Side-chain changes in a nanobody against a DOMON domain-containing protein

A loop leucine, flanked on each side by an arginine, marked the binding site on the target, a DOMON domain-containing protein from Cyanophyceae. The binder was a nanobody, and each variant was made from the best design so far, the current lead, and ranked against it. All structures were computed, so every effect on binding is a prediction, not a measurement.

Target sequence: MAKKVVGIHLVCRQRLRVEELGNGKFKSGHWKIAESSANTAQYLALHESKNQPSYKQGIIEKWERSSERPDRIIFYVKATDEQKEWVGGGTGEKGYLWSDE

Starting nanobody: EVQLVESGGGVVQPGRSLRLSCAASGFAFSKYNVHWVRQAPGKGLEWIGNIGRGGIKSYNPSLKSLVTISRDDSTNTLYLQMNSLRAEDTAIYYCARVNEDYDTEDDFYGGISWGKGTLVTVSS

Folding the sequences together gives this model.
Amino acid sequence: MAKKVVGIHLVCRQRLRVEELGNGKFKSGHWKIAESSANTAQYLALHESKNQPSYKQGIIEKWERSSERPDRIIFYVKATDEQKEWVGGGTGEKGYLWSDE
Amino acid sequence: EVQLVESGGGVVQPGRSLRLSCAASGFAFSKYNVHWVRQAPGKGLEWIGNIGRGGIKSYNPSLKSLVTISRDDSTNTLYLQMNSLRAEDTAIYYCARVNEDYDTEDDFYGGISWGKGTLVTVSS
Repeated sequence: MAKKVVGIHLVCRQRLRVEELGNGKFKSGHWKIAESSANTAQYLALHESKNQPSYKQGIIEKWERSSERPDRIIFYVKATDEQKEWVGGGTGEKGYLWSDE
Repeated sequence: EVQLVESGGGVVQPGRSLRLSCAASGFAFSKYNVHWVRQAPGKGLEWIGNIGRGGIKSYNPSLKSLVTISRDDSTNTLYLQMNSLRAEDTAIYYCARVNEDYDTEDDFYGGISWGKGTLVTVSS
């Protein structure tokens, strides 16, 4: 069975890519994330740095492309209280939790 | 061209209040989440808060009791009201907006439009 992304972790400094929507929901974008990852991801977690737990996290309810940059993704998220630790061994400021093999 | 111009800074005595303005142009201001951020001398950036479409606000918890953010979409203006100012509030204050044309994951701030800043000095 093919592995798929189930969780997305992003460095989002100073809350600059967080917009509250009310009713426990927020959106976060314009992220350069592969459509295949956005389609399978279950949660989003936003971190000030990779060595801190997430300060904002939740269940992805939908995503859309940015209007002027269709290679960019906006996530719509139902916030949850359970902070996430950073996941991913890459050198960049994106990390992915993959499904079990 | 996206432009953000802060004003209202200056030298004020401790305990006074101050209202900063950010005049926005070159984009549909009412459709954007906009932020206040400050930088004290020799320090990193400190997020103050934001206000989204429909007027939904968020604040840095450490500053929440000291500041109020508002917007007037009819004049394309963002405001920051600060009360009971202390010397530690001395900083350059910026307004900011996220750009859709951000091209690199490793340059987070490169995707942000910033104003020139307005200096607030709290001094007796």

Residues are numbered sequentially along each chain, not by an antibody scheme. In the starting model, target Leu16 lay among the binder's His35 in CDR1, Val98, Phe108 and Ile112 in CDR3, and Trp114 in the framework.

The first variant had tryptophan in place of Tyr109, a CDR3 residue that rested against target Arg13. The change left the nanobody a weaker binder in the prediction. No reliable bound structure emerged, so it is only an inference that the larger ring fitted poorly beside this target loop.

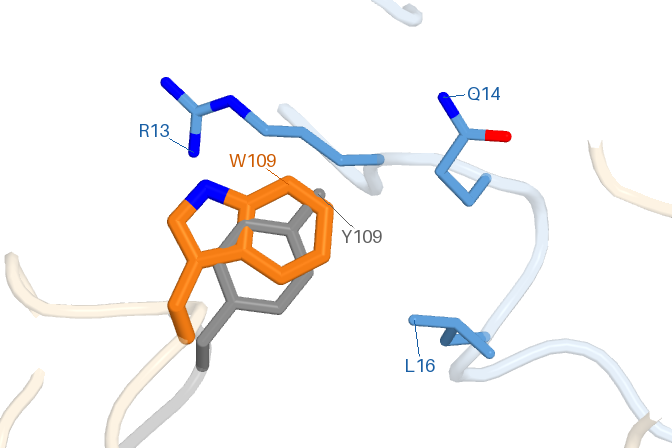
Tryptophan in place of binder Tyr109 near target Arg13, Gln14 and Leu16, with the old side chain gray, the new one orange and target residues blue. These views use one predicted model apiece and draw its polar contacts as dashes; only those that persist from model to model count as bonds in the text.

The next variant combined tyrosine in place of Asn50 in CDR2 with tyrosine in place of Asp103 in CDR3. Asn50 had hydrogen-bonded to the backbone of target Val18, and Asp103 had formed salt bridges with target Arg69 and Arg72. Predicted affinity after these changes was greatly reduced, and the binder could not be placed with confidence. Either bulky ring may have disrupted a polar interaction, but their effects could not be separated.

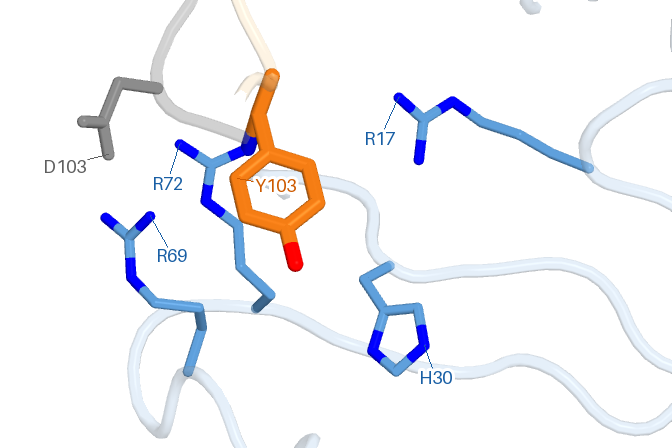
Tyrosine in place of binder Asp103, with target Arg17, His30, Arg69 and Arg72.

Arginine in place of His35 altered a binder residue that both touched target Leu16 and hydrogen-bonded to its backbone. With this change, the modeled hold on the target loosened sharply. The complex was poorly defined, but a long, charged side chain probably could not reproduce the compact ring's fit against the leucine.

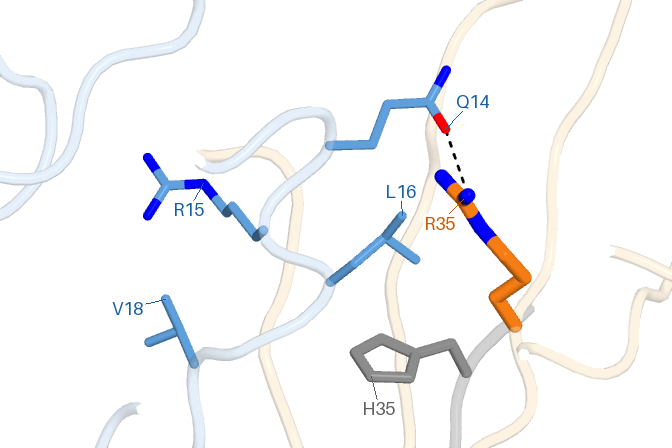
Arginine in place of binder His35, with target Gln14, Arg15, Leu16 and Val18.

Valine in place of Tyr102 came next. This CDR3 tyrosine lay against target Arg17, and its backbone hydrogen-bonded to target Arg72. Introduced into the binder, valine gave a predicted affinity that was severely compromised, with no dependable bound arrangement. Since valine has the same backbone groups, the likelier loss was the ring, a broad surface well suited to lying along an arginine.

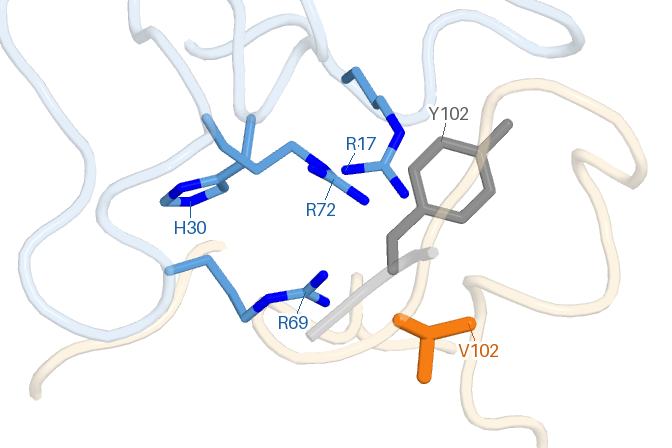
Valine in place of binder Tyr102, with target Arg17, His30, Arg69 and Arg72.

Tryptophan in place of His35 put a different ring at the position that touched and hydrogen-bonded to target Leu16. It left the nanobody a far weaker predicted binder, of uncertain position on the target. Aromatic character was apparently not enough, and the size of histidine and placement of its nitrogens may both have mattered.

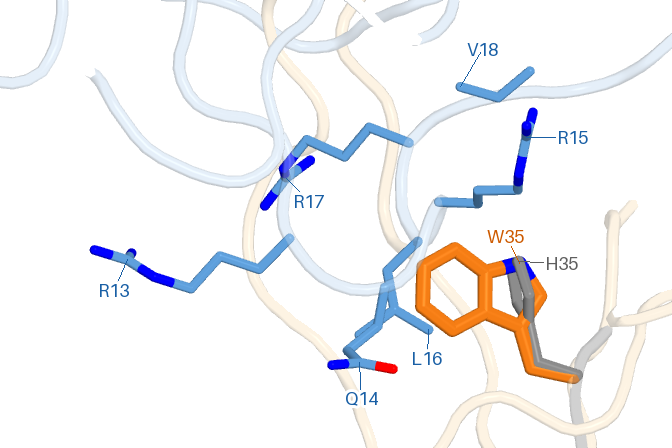
Tryptophan in place of binder His35, laid onto the lead's pose beside target Arg13 through Val18.

Tyrosine in place of Phe108 added a hydroxyl to a CDR3 ring that contacted target Cys12, Arg13 and Leu16. Computed affinity after the change was improved, and this variant became the current lead. The tyrosine kept those contacts, reached target Arg17 and hydrogen-bonded to the backbone of Arg13. Elsewhere, binder Arg53 no longer sat near the like charge of target Lys27. The gain plausibly came from adding a polar anchor without giving up the ring's packing.

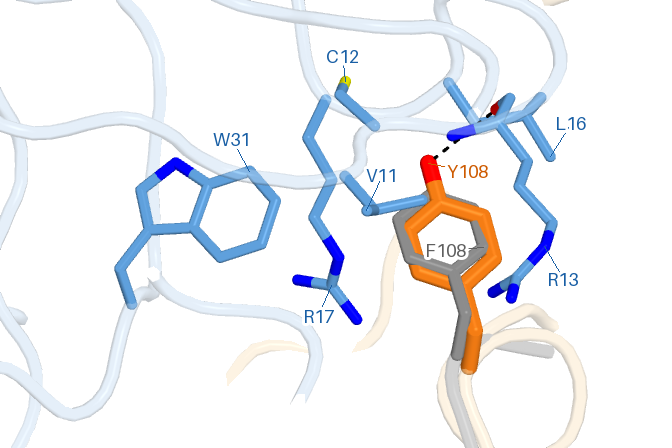
Tyrosine in place of binder Phe108, with target Cys12, Arg13, Leu16 and Arg17.

Threonine in place of Ile56 changed a CDR2 residue that leaned on Glu20 and Leu21 in a target strand. With threonine, the predicted hold loosened greatly, and no trustworthy complex was obtained. Threonine is branched like isoleucine but shorter and more polar, so it probably covered this patch less well.

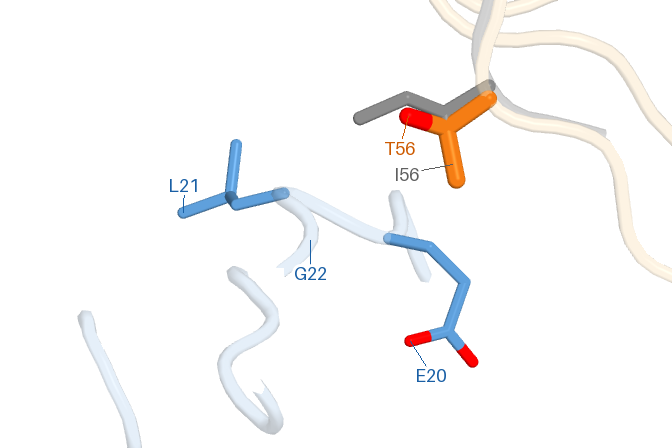
Threonine in place of binder Ile56, with target Glu20, Leu21 and Gly22.

Another variant carried glutamine in place of Tyr109, which in the current lead touched target Arg13, Gln14 and Leu16. Glutamine gave a computed affinity that was badly compromised, and the binding geometry was unresolved. Taken with the tryptophan result, this suggested that a single aromatic ring suited the loop better than a larger ring or a flexible amide.

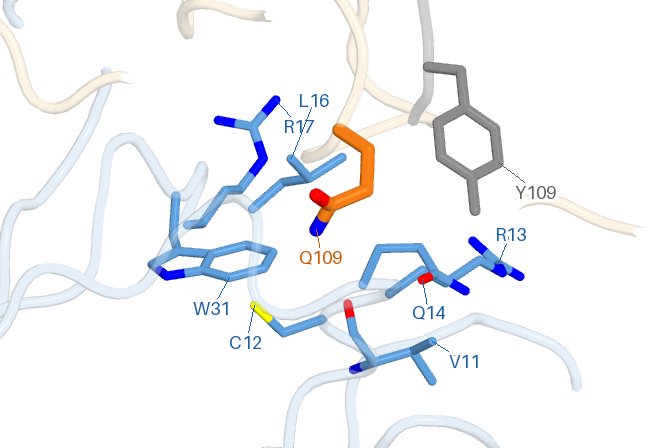
Glutamine in place of binder Tyr109, laid onto the lead's pose near target Arg13, Gln14 and Leu16.

Aspartate in place of Glu100 was then paired with glutamine in place of Tyr109. Glu100, in CDR3, touched target His30, hydrogen-bonded to target Ser67 and lay near the like charge of target Glu68, while Tyr109 covered the Leu16 loop. The pair left the nanobody a much weaker binder in the prediction, without a credible bound structure. The glutamine had been costly alone and could have accounted for this result.

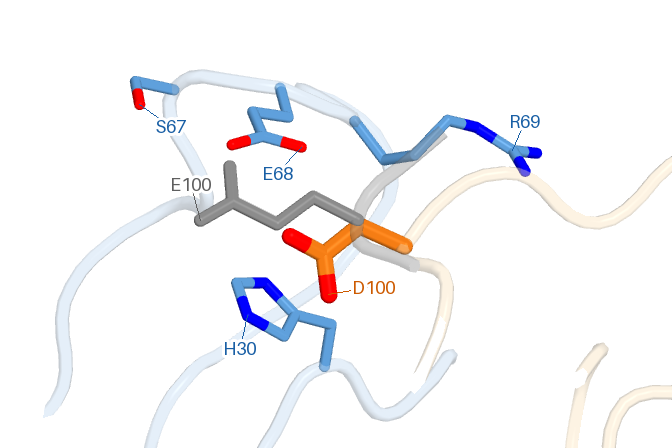
Aspartate in place of binder Glu100, with target His30, Ser67, Glu68 and Arg69.

Tyrosine in place of Asn33 enlarged a CDR1 residue that hydrogen-bonded to the backbone of target Val18 and contacted target Glu19. Expected affinity after the change was much reduced. The model gave no firm placement, but a short amide able to reach the strand's backbone was probably hard to replace with a long ring.

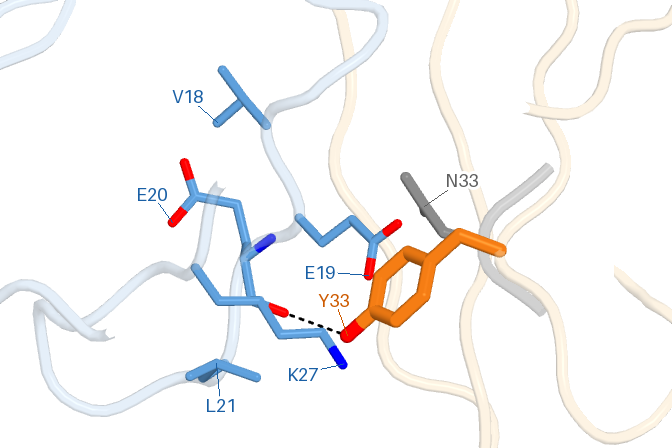
Tyrosine in place of binder Asn33, with target Val18, Glu19, Glu20 and Lys27.

A further variant shortened two CDR3 acids, with aspartate in place of both Glu100 and Glu105. The former lay by target His30, Ser67 and Glu68, and the latter formed a salt bridge with target Lys94. With both changes, the modeled hold loosened. Asp100 lost the bond to Ser67 and remained near the charge of Glu68, while Asp105 kept the salt bridge and touched target Lys32. Target Gln14 gained a hydrogen bond from binder Tyr109 but lost those to the backbones of framework Leu45 and Trp47. The shorter acids may have shifted the binder, though neither could be blamed individually.

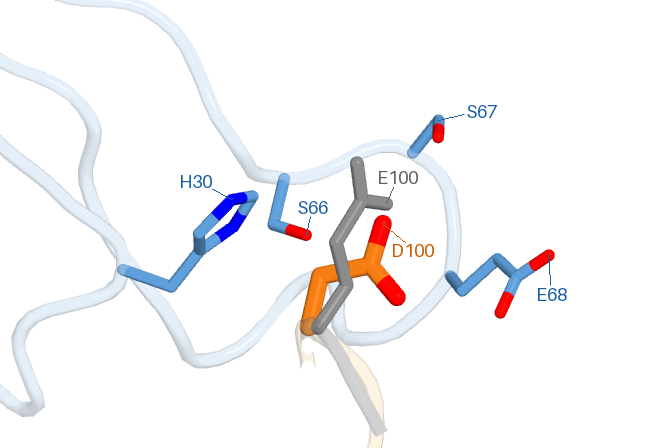
Aspartate in place of binder Glu100, with target His30, Ser66, Ser67 and Glu68.

Arginine in place of Ile56 brought a positive charge to the binder position resting on target Glu20 and Leu21. Once introduced, it gave a predicted affinity that was heavily compromised, with no well-defined complex. As with threonine, the likely cost was lost nonpolar packing, which a possible attraction to Glu20 did not repay.

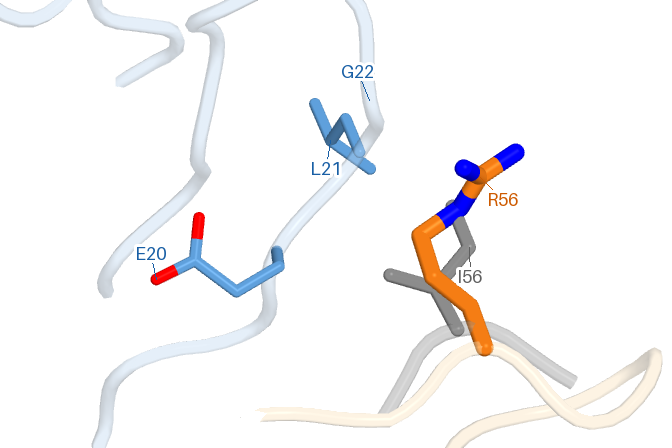
Arginine in place of binder Ile56, with target Glu20, Leu21 and Gly22.

Tyrosine in place of Ile56 was next combined with tryptophan in place of Tyr108. Ile56 met target Glu20 and Leu21, while Tyr108 nestled against the Leu16 loop and bonded to the backbone of target Arg13. Together the changes left a far weaker predicted binder whose contacts could not be read reliably. Both added bulk, and crowding at either site was possible.

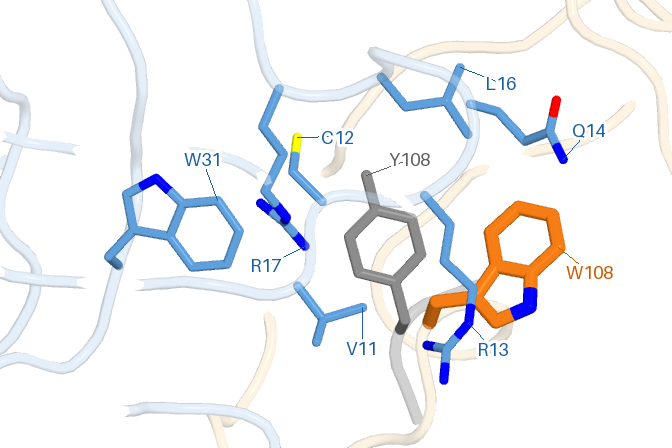
Tryptophan in place of binder Tyr108, with target Cys12, Arg13, Leu16 and Arg17.

In CDR2, histidine in place of Arg53 came with aspartate in place of Ser58. The old residues only grazed target Glu19 and Glu20, respectively. Predicted affinity after the pair was improved, and both joined Tyr108 in the current lead. The backbone of His53 hydrogen-bonded to Glu19, and Asp58 formed a salt bridge with target Arg15, despite lying against the like-charged Glu20. Binder Glu100 also gained a hydrogen bond to target His30, while binder Tyr109 drew away from target Gln14. The new polar links offered a plausible explanation, but neither change was tested alone.

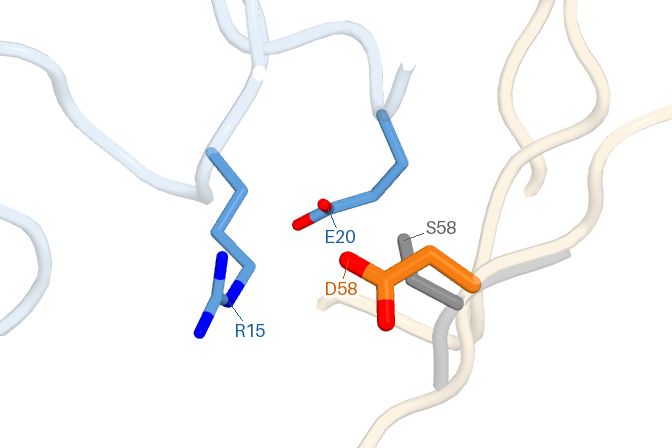
Aspartate in place of binder Ser58, with target Arg15 and Glu20.

Glutamate in place of Tyr108 put an acid where the binder's ring had met target Cys12, Arg13, Leu16 and Arg17. With it, the computed hold loosened markedly. Glu108 made no lasting contact with the target, although binder Glu100 picked up contacts with target Ser66 and Glu68. Even amid arginines, the position appeared to need a ring more than an opposite charge.

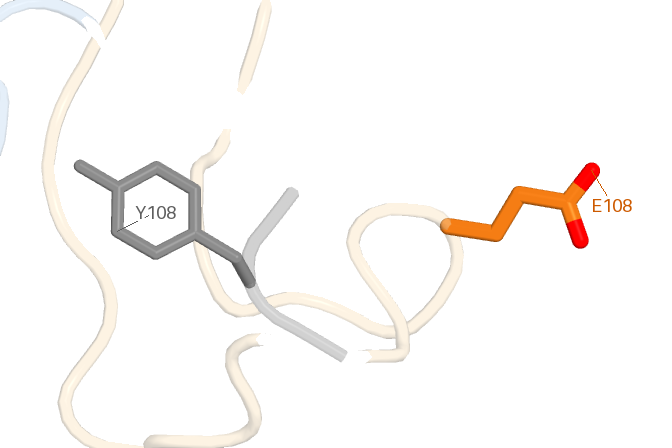
Glutamate in place of binder Tyr108, with the lead laid onto the variant's pose and no target residue drawn.

Serine in place of Tyr108 offered a hydroxyl on a short side chain, where tyrosine had spanned the same loop and bonded to its backbone. Introduced into the binder, serine gave an expected affinity that was greatly compromised. It touched only target Arg13 and made no hydrogen bond, and new contacts elsewhere in CDR3 did not compensate. The ring probably served both to cover the loop and to carry the hydroxyl within reach.

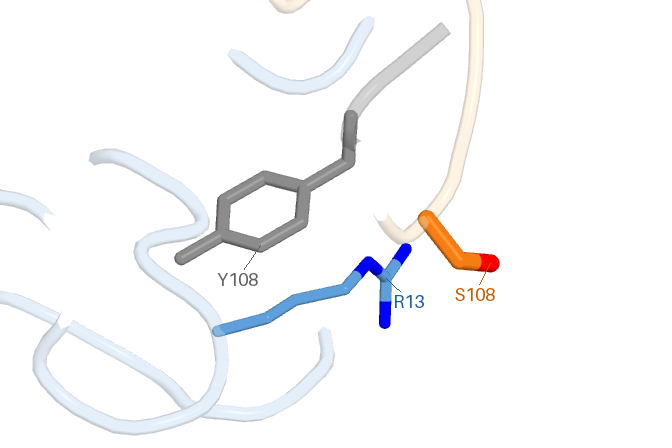
Serine in place of binder Tyr108 beside target Arg13, with the lead laid onto the variant's pose.

Proline in place of Val98 changed the base of CDR3, where valine now contacted target Arg17 and His30. It left the nanobody a far stronger predicted binder and was carried into the current lead. Pro98 itself touched only Arg17, but the backbone of neighboring Asn99 gained a hydrogen bond to that arginine. Binder Glu100 traded its bond to His30 for one to the backbone of target Glu68, and the links from binder Asp101 to target Arg69 and binder Glu105 to target Lys94 were lost. These exchanges did not explain so large a gain. Proline restricts backbone rotation and may have favored the bound shape of CDR3.

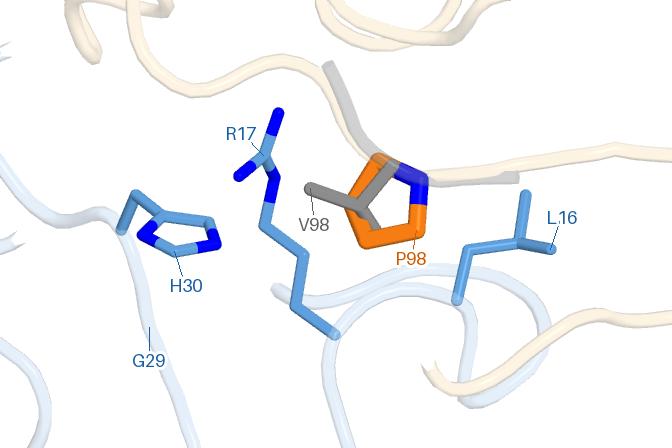
Proline in place of binder Val98, with target Leu16, Arg17, Gly29 and His30.

Valine in place of His35 set a small nonpolar group where histidine still touched target Leu16 and bonded to its backbone. Modeled affinity after the change was sharply reduced, and no convincing complex resulted. Smaller and larger replacements had now fared alike, suggesting that the position needed packing and a hydrogen bond together, at histidine's reach.

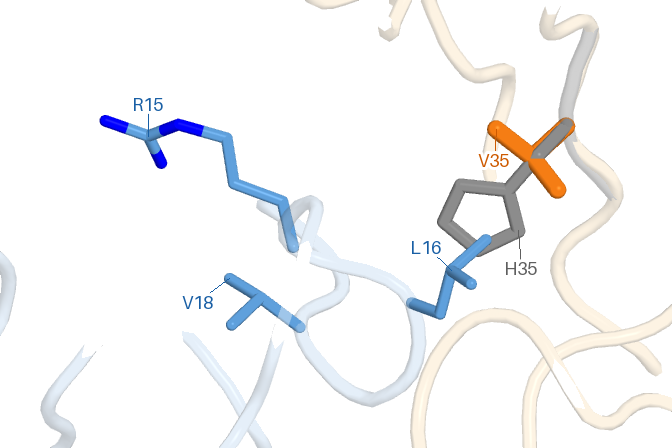
Valine in place of binder His35, laid onto the lead's pose near target Arg15, Leu16 and Val18.

Glutamine in place of Asp58 was combined with asparagine in place of Pro98. Asp58 had paired with target Arg15 beside Glu20, and Pro98 had rested on target Arg17. With these changes, the predicted hold loosened greatly, and the binder's placement became uncertain. Loss of the salt bridge, a more flexible CDR3 or both could have been responsible.

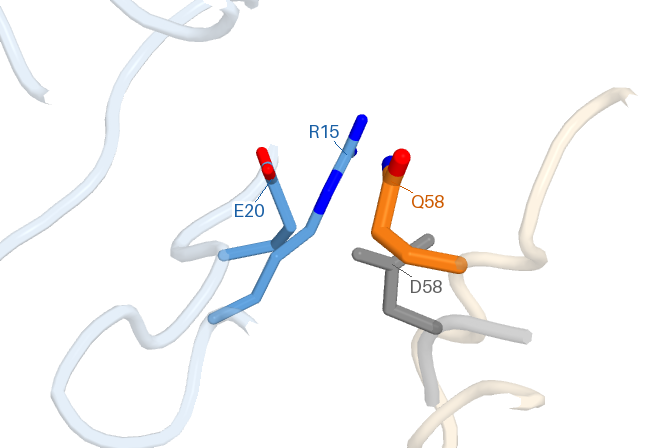
Glutamine in place of binder Asp58, with target Arg15 and Glu20.

The best design overall therefore carried histidine in place of Arg53, aspartate in place of Ser58, proline in place of Val98 and tyrosine in place of Phe108. Its predicted binding was far better than that of the start, and its interface was modeled with confidence.

Final nanobody: EVQLVESGGGVVQPGRSLRLSCAASGFAFSKYNVHWVRQAPGKGLEWIGNIGHGGIKDYNPSLKSLVTISRDDSTNTLYLQMNSLRAEDTAIYYCARPNEDYDTEDDYYGGISWGKGTLVTVSS

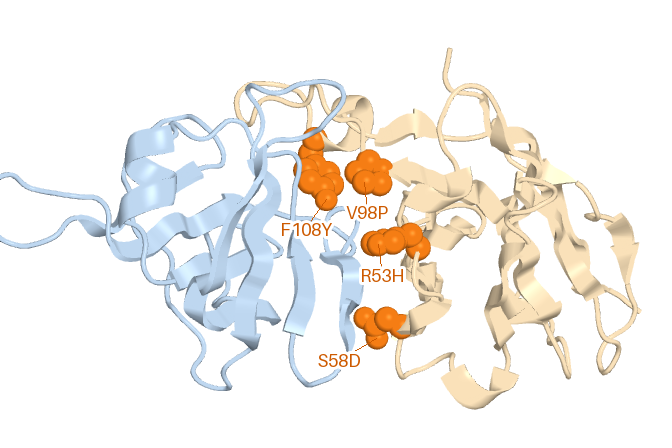
The whole final complex, with the target pale blue, the binder pale orange and side chains that differ from the start as orange spheres.

The predictions favored a binder that enclosed target Leu16 and hydrogen-bonded to the backbone around it. Binder His35 and Tyr108 did both, while Tyr109, Ile112 and Trp114 completed the packing and Trp47 held target Gln14. Along the adjoining target strand, the favored binder residues were short amides at 33 and 50 for the backbone of Val18, and nonpolar isoleucine at 56. Histidine at 53 and aspartate at 58, the latter facing target Arg15, were favored as a pair. CDR3 did best with proline at 98 and a tyrosine ring at 102, both against target Arg17.

The same predictions argued against arginine, tryptophan or valine at binder position 35, a bulky ring at 33, polar or charged residues at 56, tryptophan at 109, and shortening the acids at 100 and 105 together. They also strongly disfavored giving up the rings at 102, 108 or 109. Charged as this site was, an opposite charge was no substitute for a side chain that already fitted closely.